The target is an FeS cluster biogenesis domain-containing protein from Gammaproteobacteria.

Target sequence: MITVSPAAAEQIRKSAEETDAEGMCLRVAARVTPDEALDYGMGFDDPRDDDLRNTSEGIDIVVAPSSADLLHGTHIDYVQLETGEYNFIFQNPNDPAQKPIKE

Starting nanobody, numbered sequentially along the chain: QVQLVESGGGLVQPGGRLRLSCAASGFTLFFPSLQWYRQSPGTERELVAAIDFIGFGEDYGDSVKGRFTISRDNAKTTVYLEMNSLKPEDTATYYCSARRGRNRYWGRGTQVTVSS

Co-folded model of the target and the binder:
Amino acid sequence: MITVSPAAAEQIRKSAEETDAEGMCLRVAARVTPDEALDYGMGFDDPRDDDLRNTSEGIDIVVAPSSADLLHGTHIDYVQLETGEYNFIFQNPNDPAQKPIKE
Amino acid sequence: QVQLVESGGGLVQPGGRLRLSCAASGFTLFFPSLQWYRQSPGTERELVAAIDFIGFGEDYGDSVKGRFTISRDNAKTTVYLEMNSLKPEDTATYYCSARRGRNRYWGRGTQVTVSS
């Protein structure tokens, strides 16, 4: 199950409008890189029969079986980085390079 | 925006091999799916292979299954088509295509000619 924050959902909906993808599913994927980190990707796509699917903040999210174990429990947020730029972050307990977010 | 540049086409003998490349740029946050199509003069464009940049699997046209392999370079936004056991029937212009949302983009194509 993948979740998105309200801020992420708003930016995702805006991007869907800009790319003529309103009403499409958000496909989220991950791959293991040669250095054993995770590489993430998102895109708008049609659902497929073998996708894992859930809805978060009104966003229909699909994940292929090949990515499902890598992405389980991932939370997607849209935040301002230290550079001042806004970007999506993938908070993923399955990513060896990540630690749980702490306050 | 998405930009697609094909390369690697050429003249090859039957039974030969070629590797086509498609350099895709202009995606940052929302990745397109990528496909190879081909077209011979007087025919309709046909799907050859498809790969999802976001990790979804691969698909192939029936006439190329077992002979062609689509793959992606993890270090770069390049998609490859490895073509083995080439036949004269594979002679065509090969096009890279991307779908982002409901919009579809095409490269200019690269010519593959399989002939003695």
């Amino acid at each position: 199950m993948i979740t998105v924050s309200p801020a992420a959902a708003e930016q995702i909906r805006k991007s869907a409008e800009e790319t003529d993808a309103e009403g499409m599913c958000l496909r989220v994927a991950a791959r293991v890189t040669p250095d054993e980190a995770l590489d993430y990707g998102m895109g708008f796509d049609d659902p497929r029969d073998d996708d894992l699917r859930n809805t978060s903040e009104g966003i229909d999210i699909v994940v292929a079986p090949s990515s499902a174990d890598l992405l389980h429990g991932t939370h997607i947020d849209y935040v301002q980085l230290e550079t001042g730029e806004y970007n999506f972050i993938f908070q993923n307990p399955n990513d060896p390079a990540q630690k749980p977010i702490k306050e | 925006q998405v930009q697609l540049v094909e390369s690697g086409g050429g003249l090859v003998q039957p039974g030969g091999r070629l590797r086509l490349s498609c350099a895709a740029s202009g995606f940052t946050l929302f990745f397109p799916s990528l496909q190879w199509y081909r077209q011979s003069p007087g025919t309709e464009r046909e799907l050859v292979a498809a790969i999802d940049f976001i990790g979804f699997g691969e698909d192939y046209g029936d006439s190329v299954k077992g002979r062609f392999t689509i793959s992606r370079d993890n270090a770069k936004t390049t998609v490859y088509l490895e073509m083995n056991s080439l036949k004269p029937e594979d002679t065509a212009t090969y096009y890279c295509s991307a779908r982002r949302g409901r919009n579809r983009y095409w490269g200019r194509g690269t010519q593959v000619t399989v002939s003695s």

All structures and outcomes here are computed rather than measured, with the effect of each replacement inferred from a model of the complex.

Q: I'm tempted to drop the design with F to Y at position 30 and G to S at position 55. Would that mean missing a better binder?

A: No, it is predicted to fare about the same as the starting nanobody, which stays as the template. Each replacement adds a hydroxyl, in CDR1 and CDR2 respectively, but the model cannot place either nanobody reliably on the target.

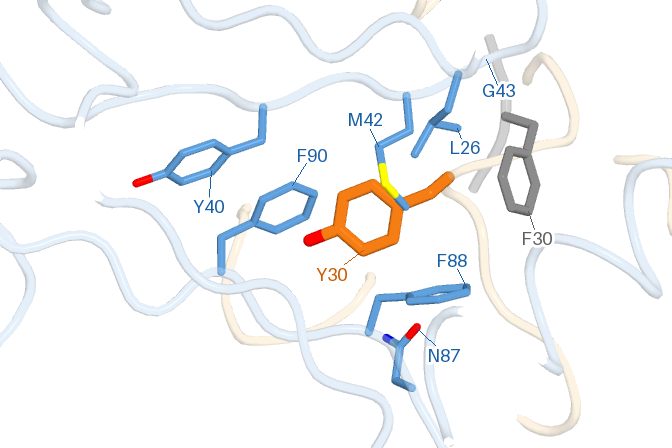
F to Y at position 30 near target M42 and F88, with the old side chain gray, the new one orange and target residues blue. The close-ups each come from a single predicted structure, whose polar contacts are dashed; the text goes by what most predictions agree on, which may be fewer bonds.

Q: Would P to L at position 32 with N to R at position 103 outcompete the template for the target?

A: Yes, by a wide predicted margin, and this becomes the template. A well-defined pose appears, with binder L32 in CDR1 resting on target G43, while R103 in CDR3 only grazes target T19 and D20. Leucine may cover the surface that glycine leaves open and free the loop from proline's constraint, though the two replacements share the credit.

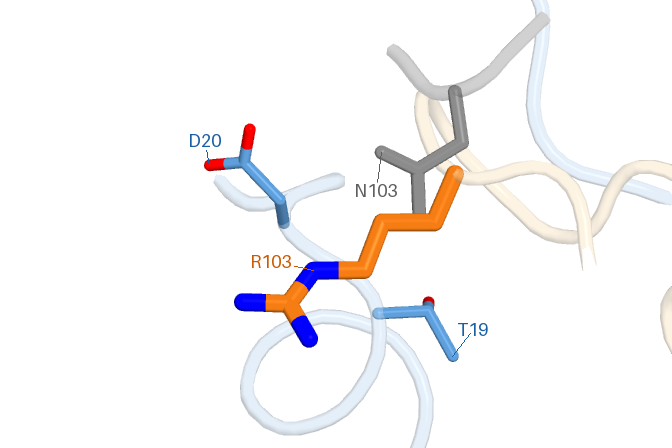
N to R at position 103, beside target T19 and D20.

Q: Should T to V at position 28 with I to T at position 54 bind worse than the template?

A: Yes, it is predicted to be worse. Binder V28 gains contact with target F88, but the smaller, more polar T54 keeps only A29 of isoleucine's target partners R27, A29 and M42. The pose shifts, moving binder F30 from target I12, S15 and L26 to Y40, G41 and F90.

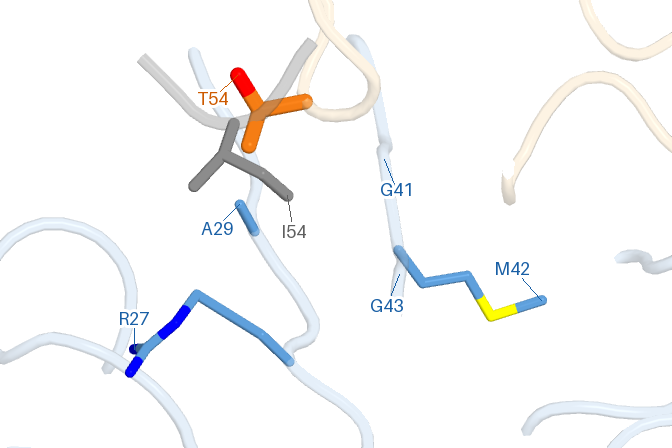
I to T at position 54, with target R27, A29 and M42.

Q: If I drop F to I at both positions 31 and 53, do I miss a better binder?

A: No, predicted binding declines. The two binder rings only brush target M42 and G41, respectively, yet replacing them shifts the pose. Binder I54 loses target M42, and F56 loses D39 and Y40. The rings may support their loops more than they grip the target.

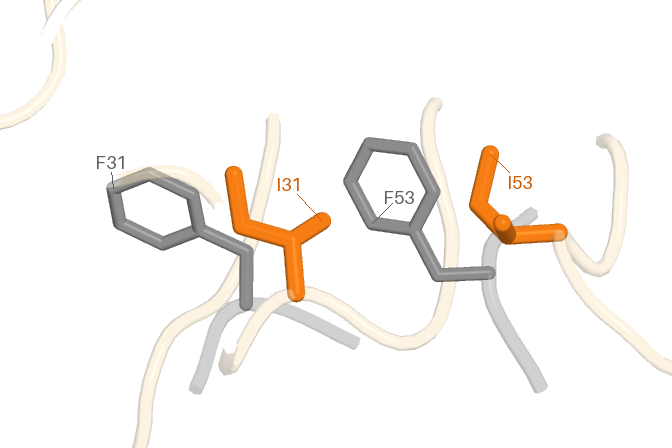
F to I at positions 31 and 53, with no target residue near enough to draw.

Q: Would F to A at position 31, L to Y at position 32 and F to G at position 56 together outcompete the template?

A: No, the design is predicted to lose badly, and no reliable pose remains. In the template, binder F56 lies across target A29, A30, R31, D39 and Y40, which glycine has no side chain to cover. That is a plausible cause, but CDR1 also loses one ring and gains another.

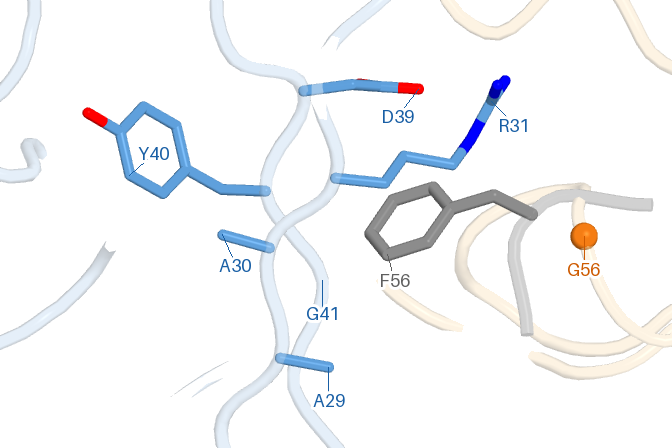
F to G at position 56, with target A29, R31, D39 and Y40.

Q: Should R to L at position 100 bind worse than the template?

A: No, predicted binding is about the same, and the template stays. Leucine keeps this CDR3 position against target T19 but gives up arginine's hydrogen bond to S15. Binder R102 meanwhile gains contacts with target D20 and the E22 backbone, perhaps offsetting the loss.

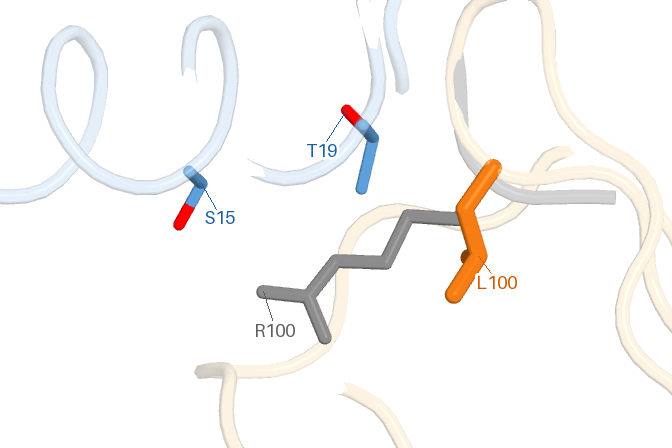
R to L at position 100, beside target S15 and T19.

Q: Would dropping L to A at position 29 with I to T at position 54 cost me a better binder?

A: No, this design is predicted to bind worse. Both shortened binder side chains let go of target M42, and T54 also loses target R27. The pose shifts, with binder F31 settling onto target L26, M42 and G43 as F30 leaves I12, S15 and L26.

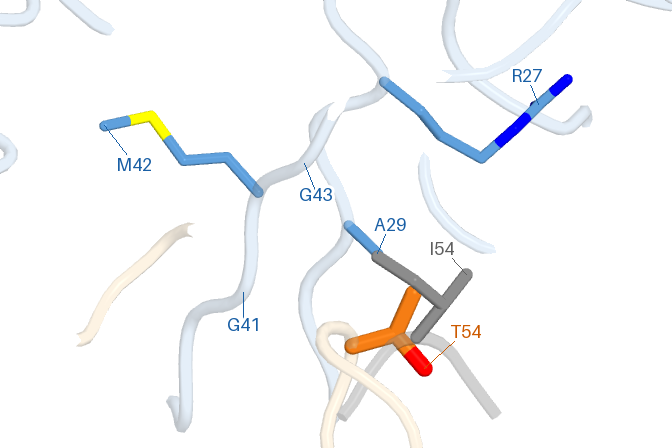
I to T at position 54, near target A29 and M42.

Q: Would L to A at position 29, I to T at position 54 and G to E at position 55 together outcompete the template?

A: Yes, the model favors this design, and it becomes the template. Only binder E55 separates it from the previous design, so that replacement gets the credit. Glycine made no lasting contact, whereas glutamate forms a salt bridge with target R48. Binder T54 now retains target R27, and framework R72 pairs with target D39. These charge pairs may steady the pose.

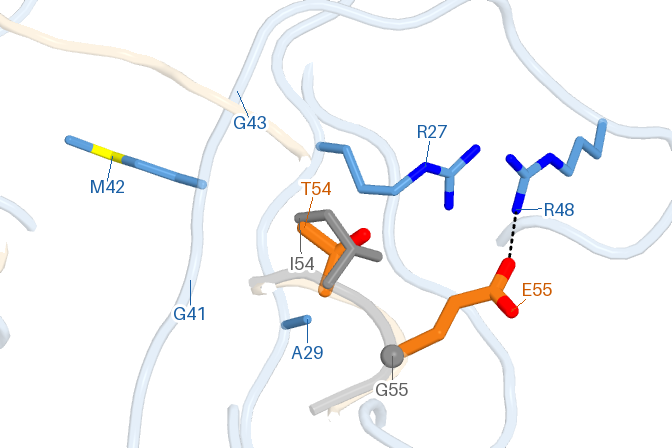
I to T at position 54 and G to E at position 55, with target R27, A29 and R48.

Q: Should L to Y at position 32 bind worse than the template?

A: Yes, far worse in the prediction. Binder L32 sits against target G43 and D45, while tyrosine holds no steady contact. Binder F30 also loses target I12, S15 and L26. The ring is probably too bulky to lie so close to the target's strand.

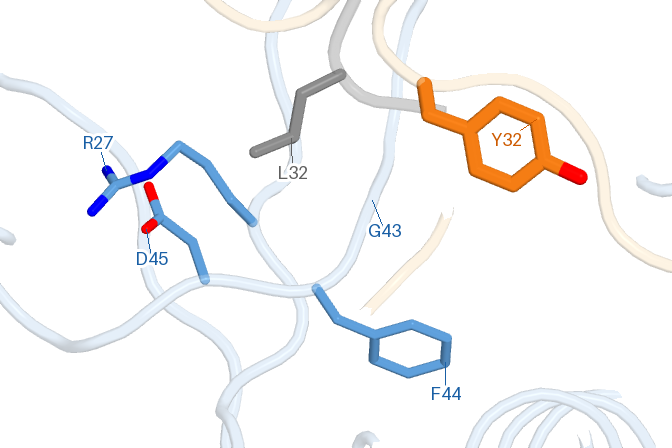
L to Y at position 32, with target G43, F44 and D45.

Q: Suppose I drop F to L at position 30 with R to L at position 100. Am I missing a better binder?

A: Yes, keep it: predicted binding improves, making this the template. Binder L30 retains the hydrophobic target residues M42, F44 and F88 but gives up I12, S15, L26 and G43. Binder L100 keeps target T19 and loses F44. Fewer contacts do not explain the gain. The position 100 replacement was neutral in an earlier template, which points tentatively to position 30.

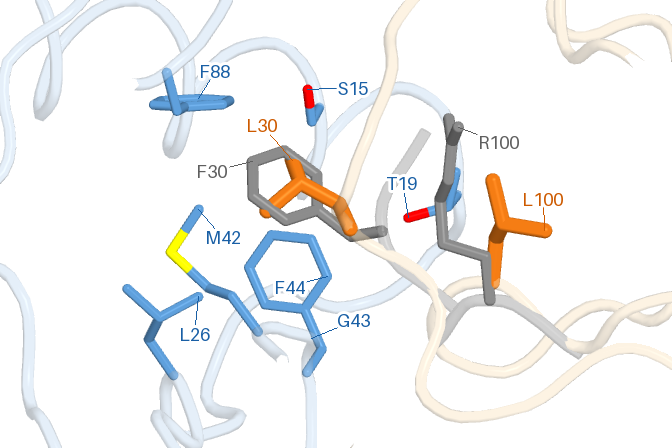
F to L at position 30 and R to L at position 100, with target T19, M42, F44 and F88.

Q: Would L to F at position 30 with S to I at position 33 outcompete the template?

A: No, it is expected to lose. Binder F30 recovers its wider reach, while position 33 stays off the target with either side chain. Binder T54 trades target G41 for M42, and K76 loses target Y40. Neither replacement can be blamed alone.

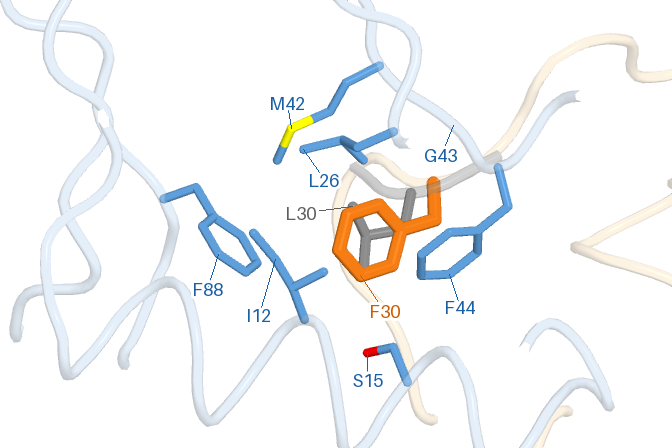
L to F at position 30, among target I12, L26, M42 and F88.

Q: Should L to F at position 30 with F to I at position 31 bind worse than the template?

A: No, predicted binding is about the same, so the template stays. Binder F30 again reaches target I12, S15 and L26, and I31 skims M42 much as phenylalanine did. Binder L32 exchanges target D45 for F44. Either ring arrangement seems workable in this setting.

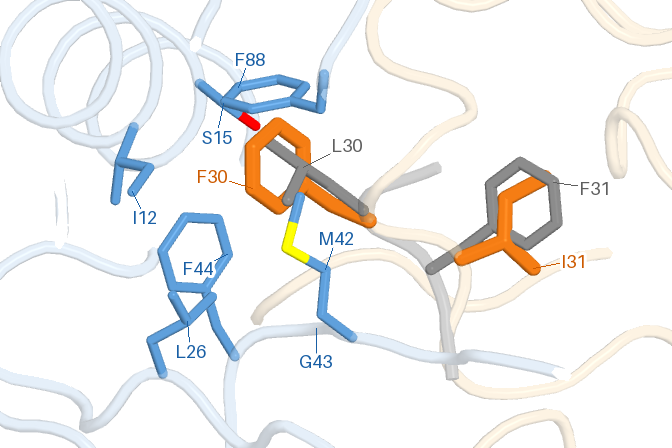
L to F at position 30 and F to I at position 31, near target M42, G43 and F44.

Q: I'm tempted to drop L to E at position 32 with F to L at position 56. Would I miss a better binder?

A: No, predicted binding falls. Binder E32 hydrogen-bonds to the target F44 backbone but leaves D45, perhaps repelled by its like charge. Binder L56 keeps most of the ring's partners and gains a backbone hydrogen bond to target R31, but loses D39. The new polar contacts apparently do not repay the lost packing.

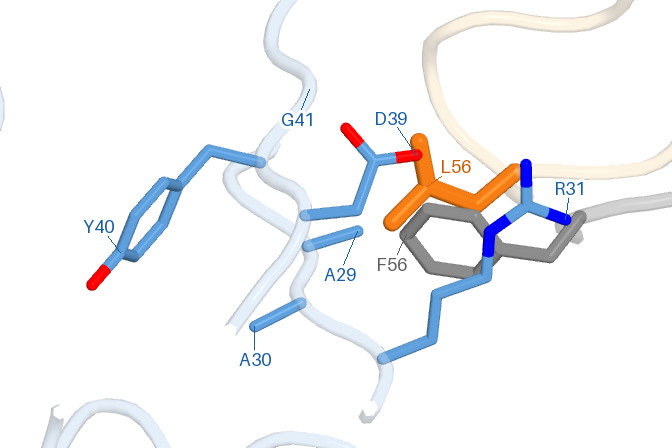
F to L at position 56, with target A29, R31, D39 and Y40.

Q: Would G to I at position 101 with R to F at position 102 outcompete the template?

A: No, it is predicted to fall far behind, with no dependable pose. Binder R102 hydrogen-bonds to the backbone of target T19, D20 and E22 and lies against M24. Phenylalanine has no side-chain donors to replace arginine's. Isoleucine may also crowd the spot where binder G101 skims target A21, M24 and F44.

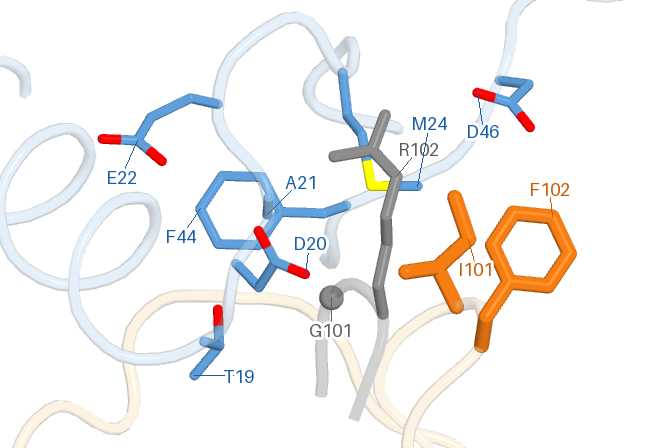
G to I at position 101 and R to F at position 102, laid onto the template's pose near target T19, D20, E22 and M24.

Q: Should Y to N at position 105 bind worse than the template?

A: No, it is predicted to bind better and becomes the template. Tyrosine in CDR3 leaned on target T19, while asparagine stays clear. Binder V2 now meets target E18, and L32 adds target R27 and M42, so removing the ring may let the nanobody settle differently. The gain comes despite losing the salt bridge from binder E55 to target R48.

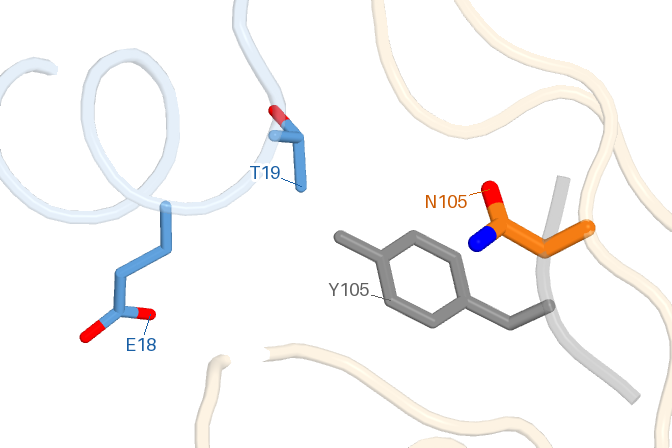
Y to N at position 105, beside target E18 and T19.

Q: Would dropping L to F at position 30, R to Q at position 104 and N to Y at position 105, made together, lose me a better binder?

A: No, predicted binding declines. Binder F30 spreads out again, position 104 stays off the target, and Y105 only brushes target E18 and T19. The contacts just gained by binder V2 and L32 disappear, consistent with tyrosine hindering that fit, though the other replacements may contribute.

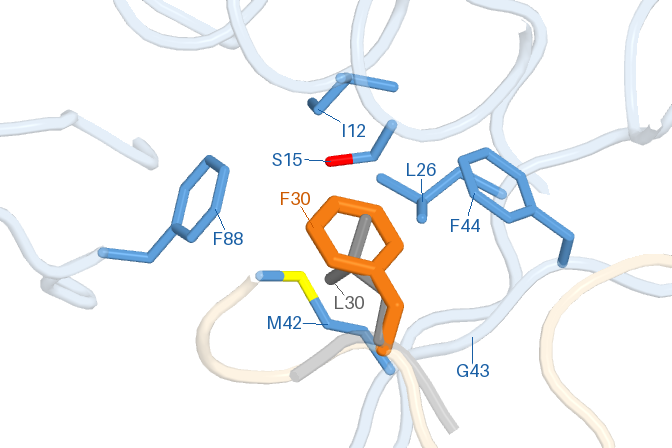
L to F at position 30, with target S15, L26, F44 and F88.

Q: Would L to F at position 30 with F to I at position 53 outcompete the template?

A: No, it is expected to lose heavily. Binder F30 broadens its contacts, and position 53 only grazes the target before and after. Binder F27 loses target T19, and L32 loses M42. These modest changes do not readily explain so large a fall.

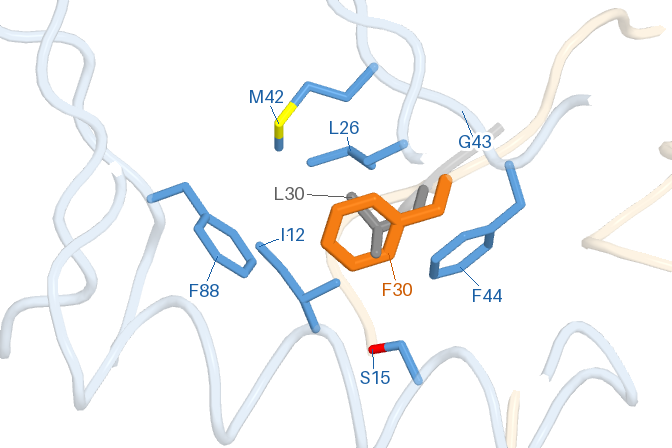
L to F at position 30, with target I12, M42, G43 and F88.

Q: With N105 now in the binder, should L to F at position 30 and F to I at position 31 bind worse than the template?

A: Yes, far worse in the prediction, although this pair was neutral earlier. Its own contacts are much as before, but binder V2, F27 and T28 lose target E18, T19 and F88, respectively. Binder R72 also approaches the like-charged target R31. The pair may be incompatible with the fit that N105 allows.

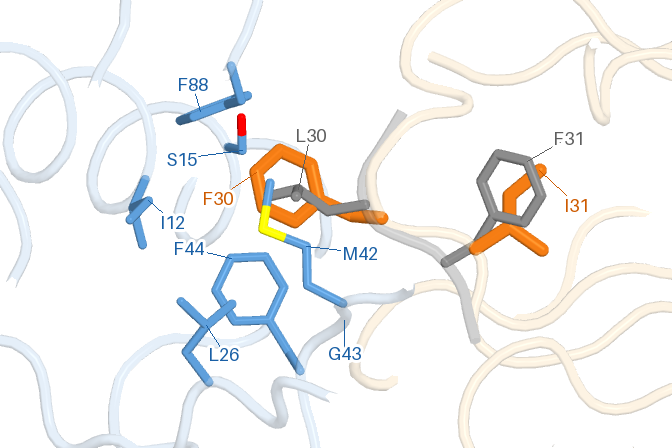
L to F at position 30 and F to I at position 31, with target L26, M42 and F88.

Q: If I drop T to V at position 28 with R to V at position 102, do I miss a better binder?

A: No, predicted binding falls sharply. Binder V28 keeps target F88 and adds a backbone hydrogen bond to S15. Binder V102, short and nonpolar, loses all of arginine's contacts with target D20, E22 and M24. That is the likelier cause, though neither replacement is tested alone.

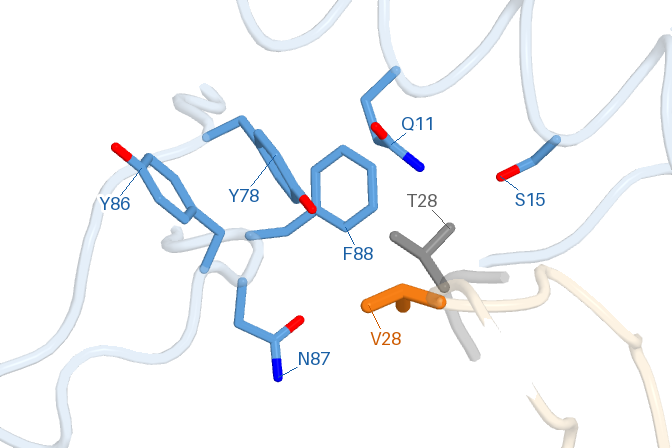
T to V at position 28, near target S15 and F88.

The best design overall is the template that introduced Y to N at position 105, with a confidently modelled interface and far better predicted binding than the start.

Final sequence: QVQLVESGGGLVQPGGRLRLSCAASGFTALFLSLQWYRQSPGTERELVAAIDFTEFGEDYGDSVKGRFTISRDNAKTTVYLEMNSLKPEDTATYYCSARLGRRRNWGRGTQVTVSS

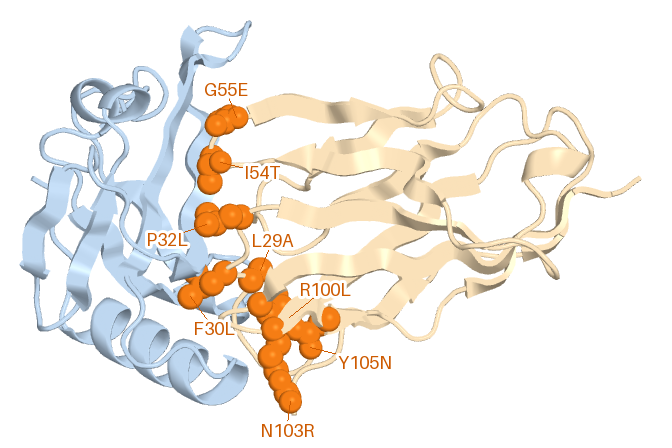
The final complex, with the target pale blue, the binder pale orange and side chains that differ from the start as orange spheres.

The predictions favor moderately sized hydrophobic side chains in CDR1, with binder L30 on target M42, F44 and F88, and L32 over G43. Binder F27 and L100 rest on the target helix around T19. They also favor an aromatic ring at binder position 56, spanning target A29 to R31, D39 and Y40, and arginine at 102, donating hydrogen bonds to the backbone of the target's acidic D20 to E22 loop. Framework R72 supplies a positive partner for target D39. Glutamate helps at binder position 55, though its salt bridge does not persist, and asparagine beats tyrosine at 105.

The clearest thing to avoid is tyrosine at binder position 32. Evidence from combined replacements also argues against glutamate there, bulk at 101, nonpolar residues at 102, and removing the rings at 31, 53 or 56. Phenylalanine at 30 touches more of the target than leucine, but no design that restores it is predicted to bind better.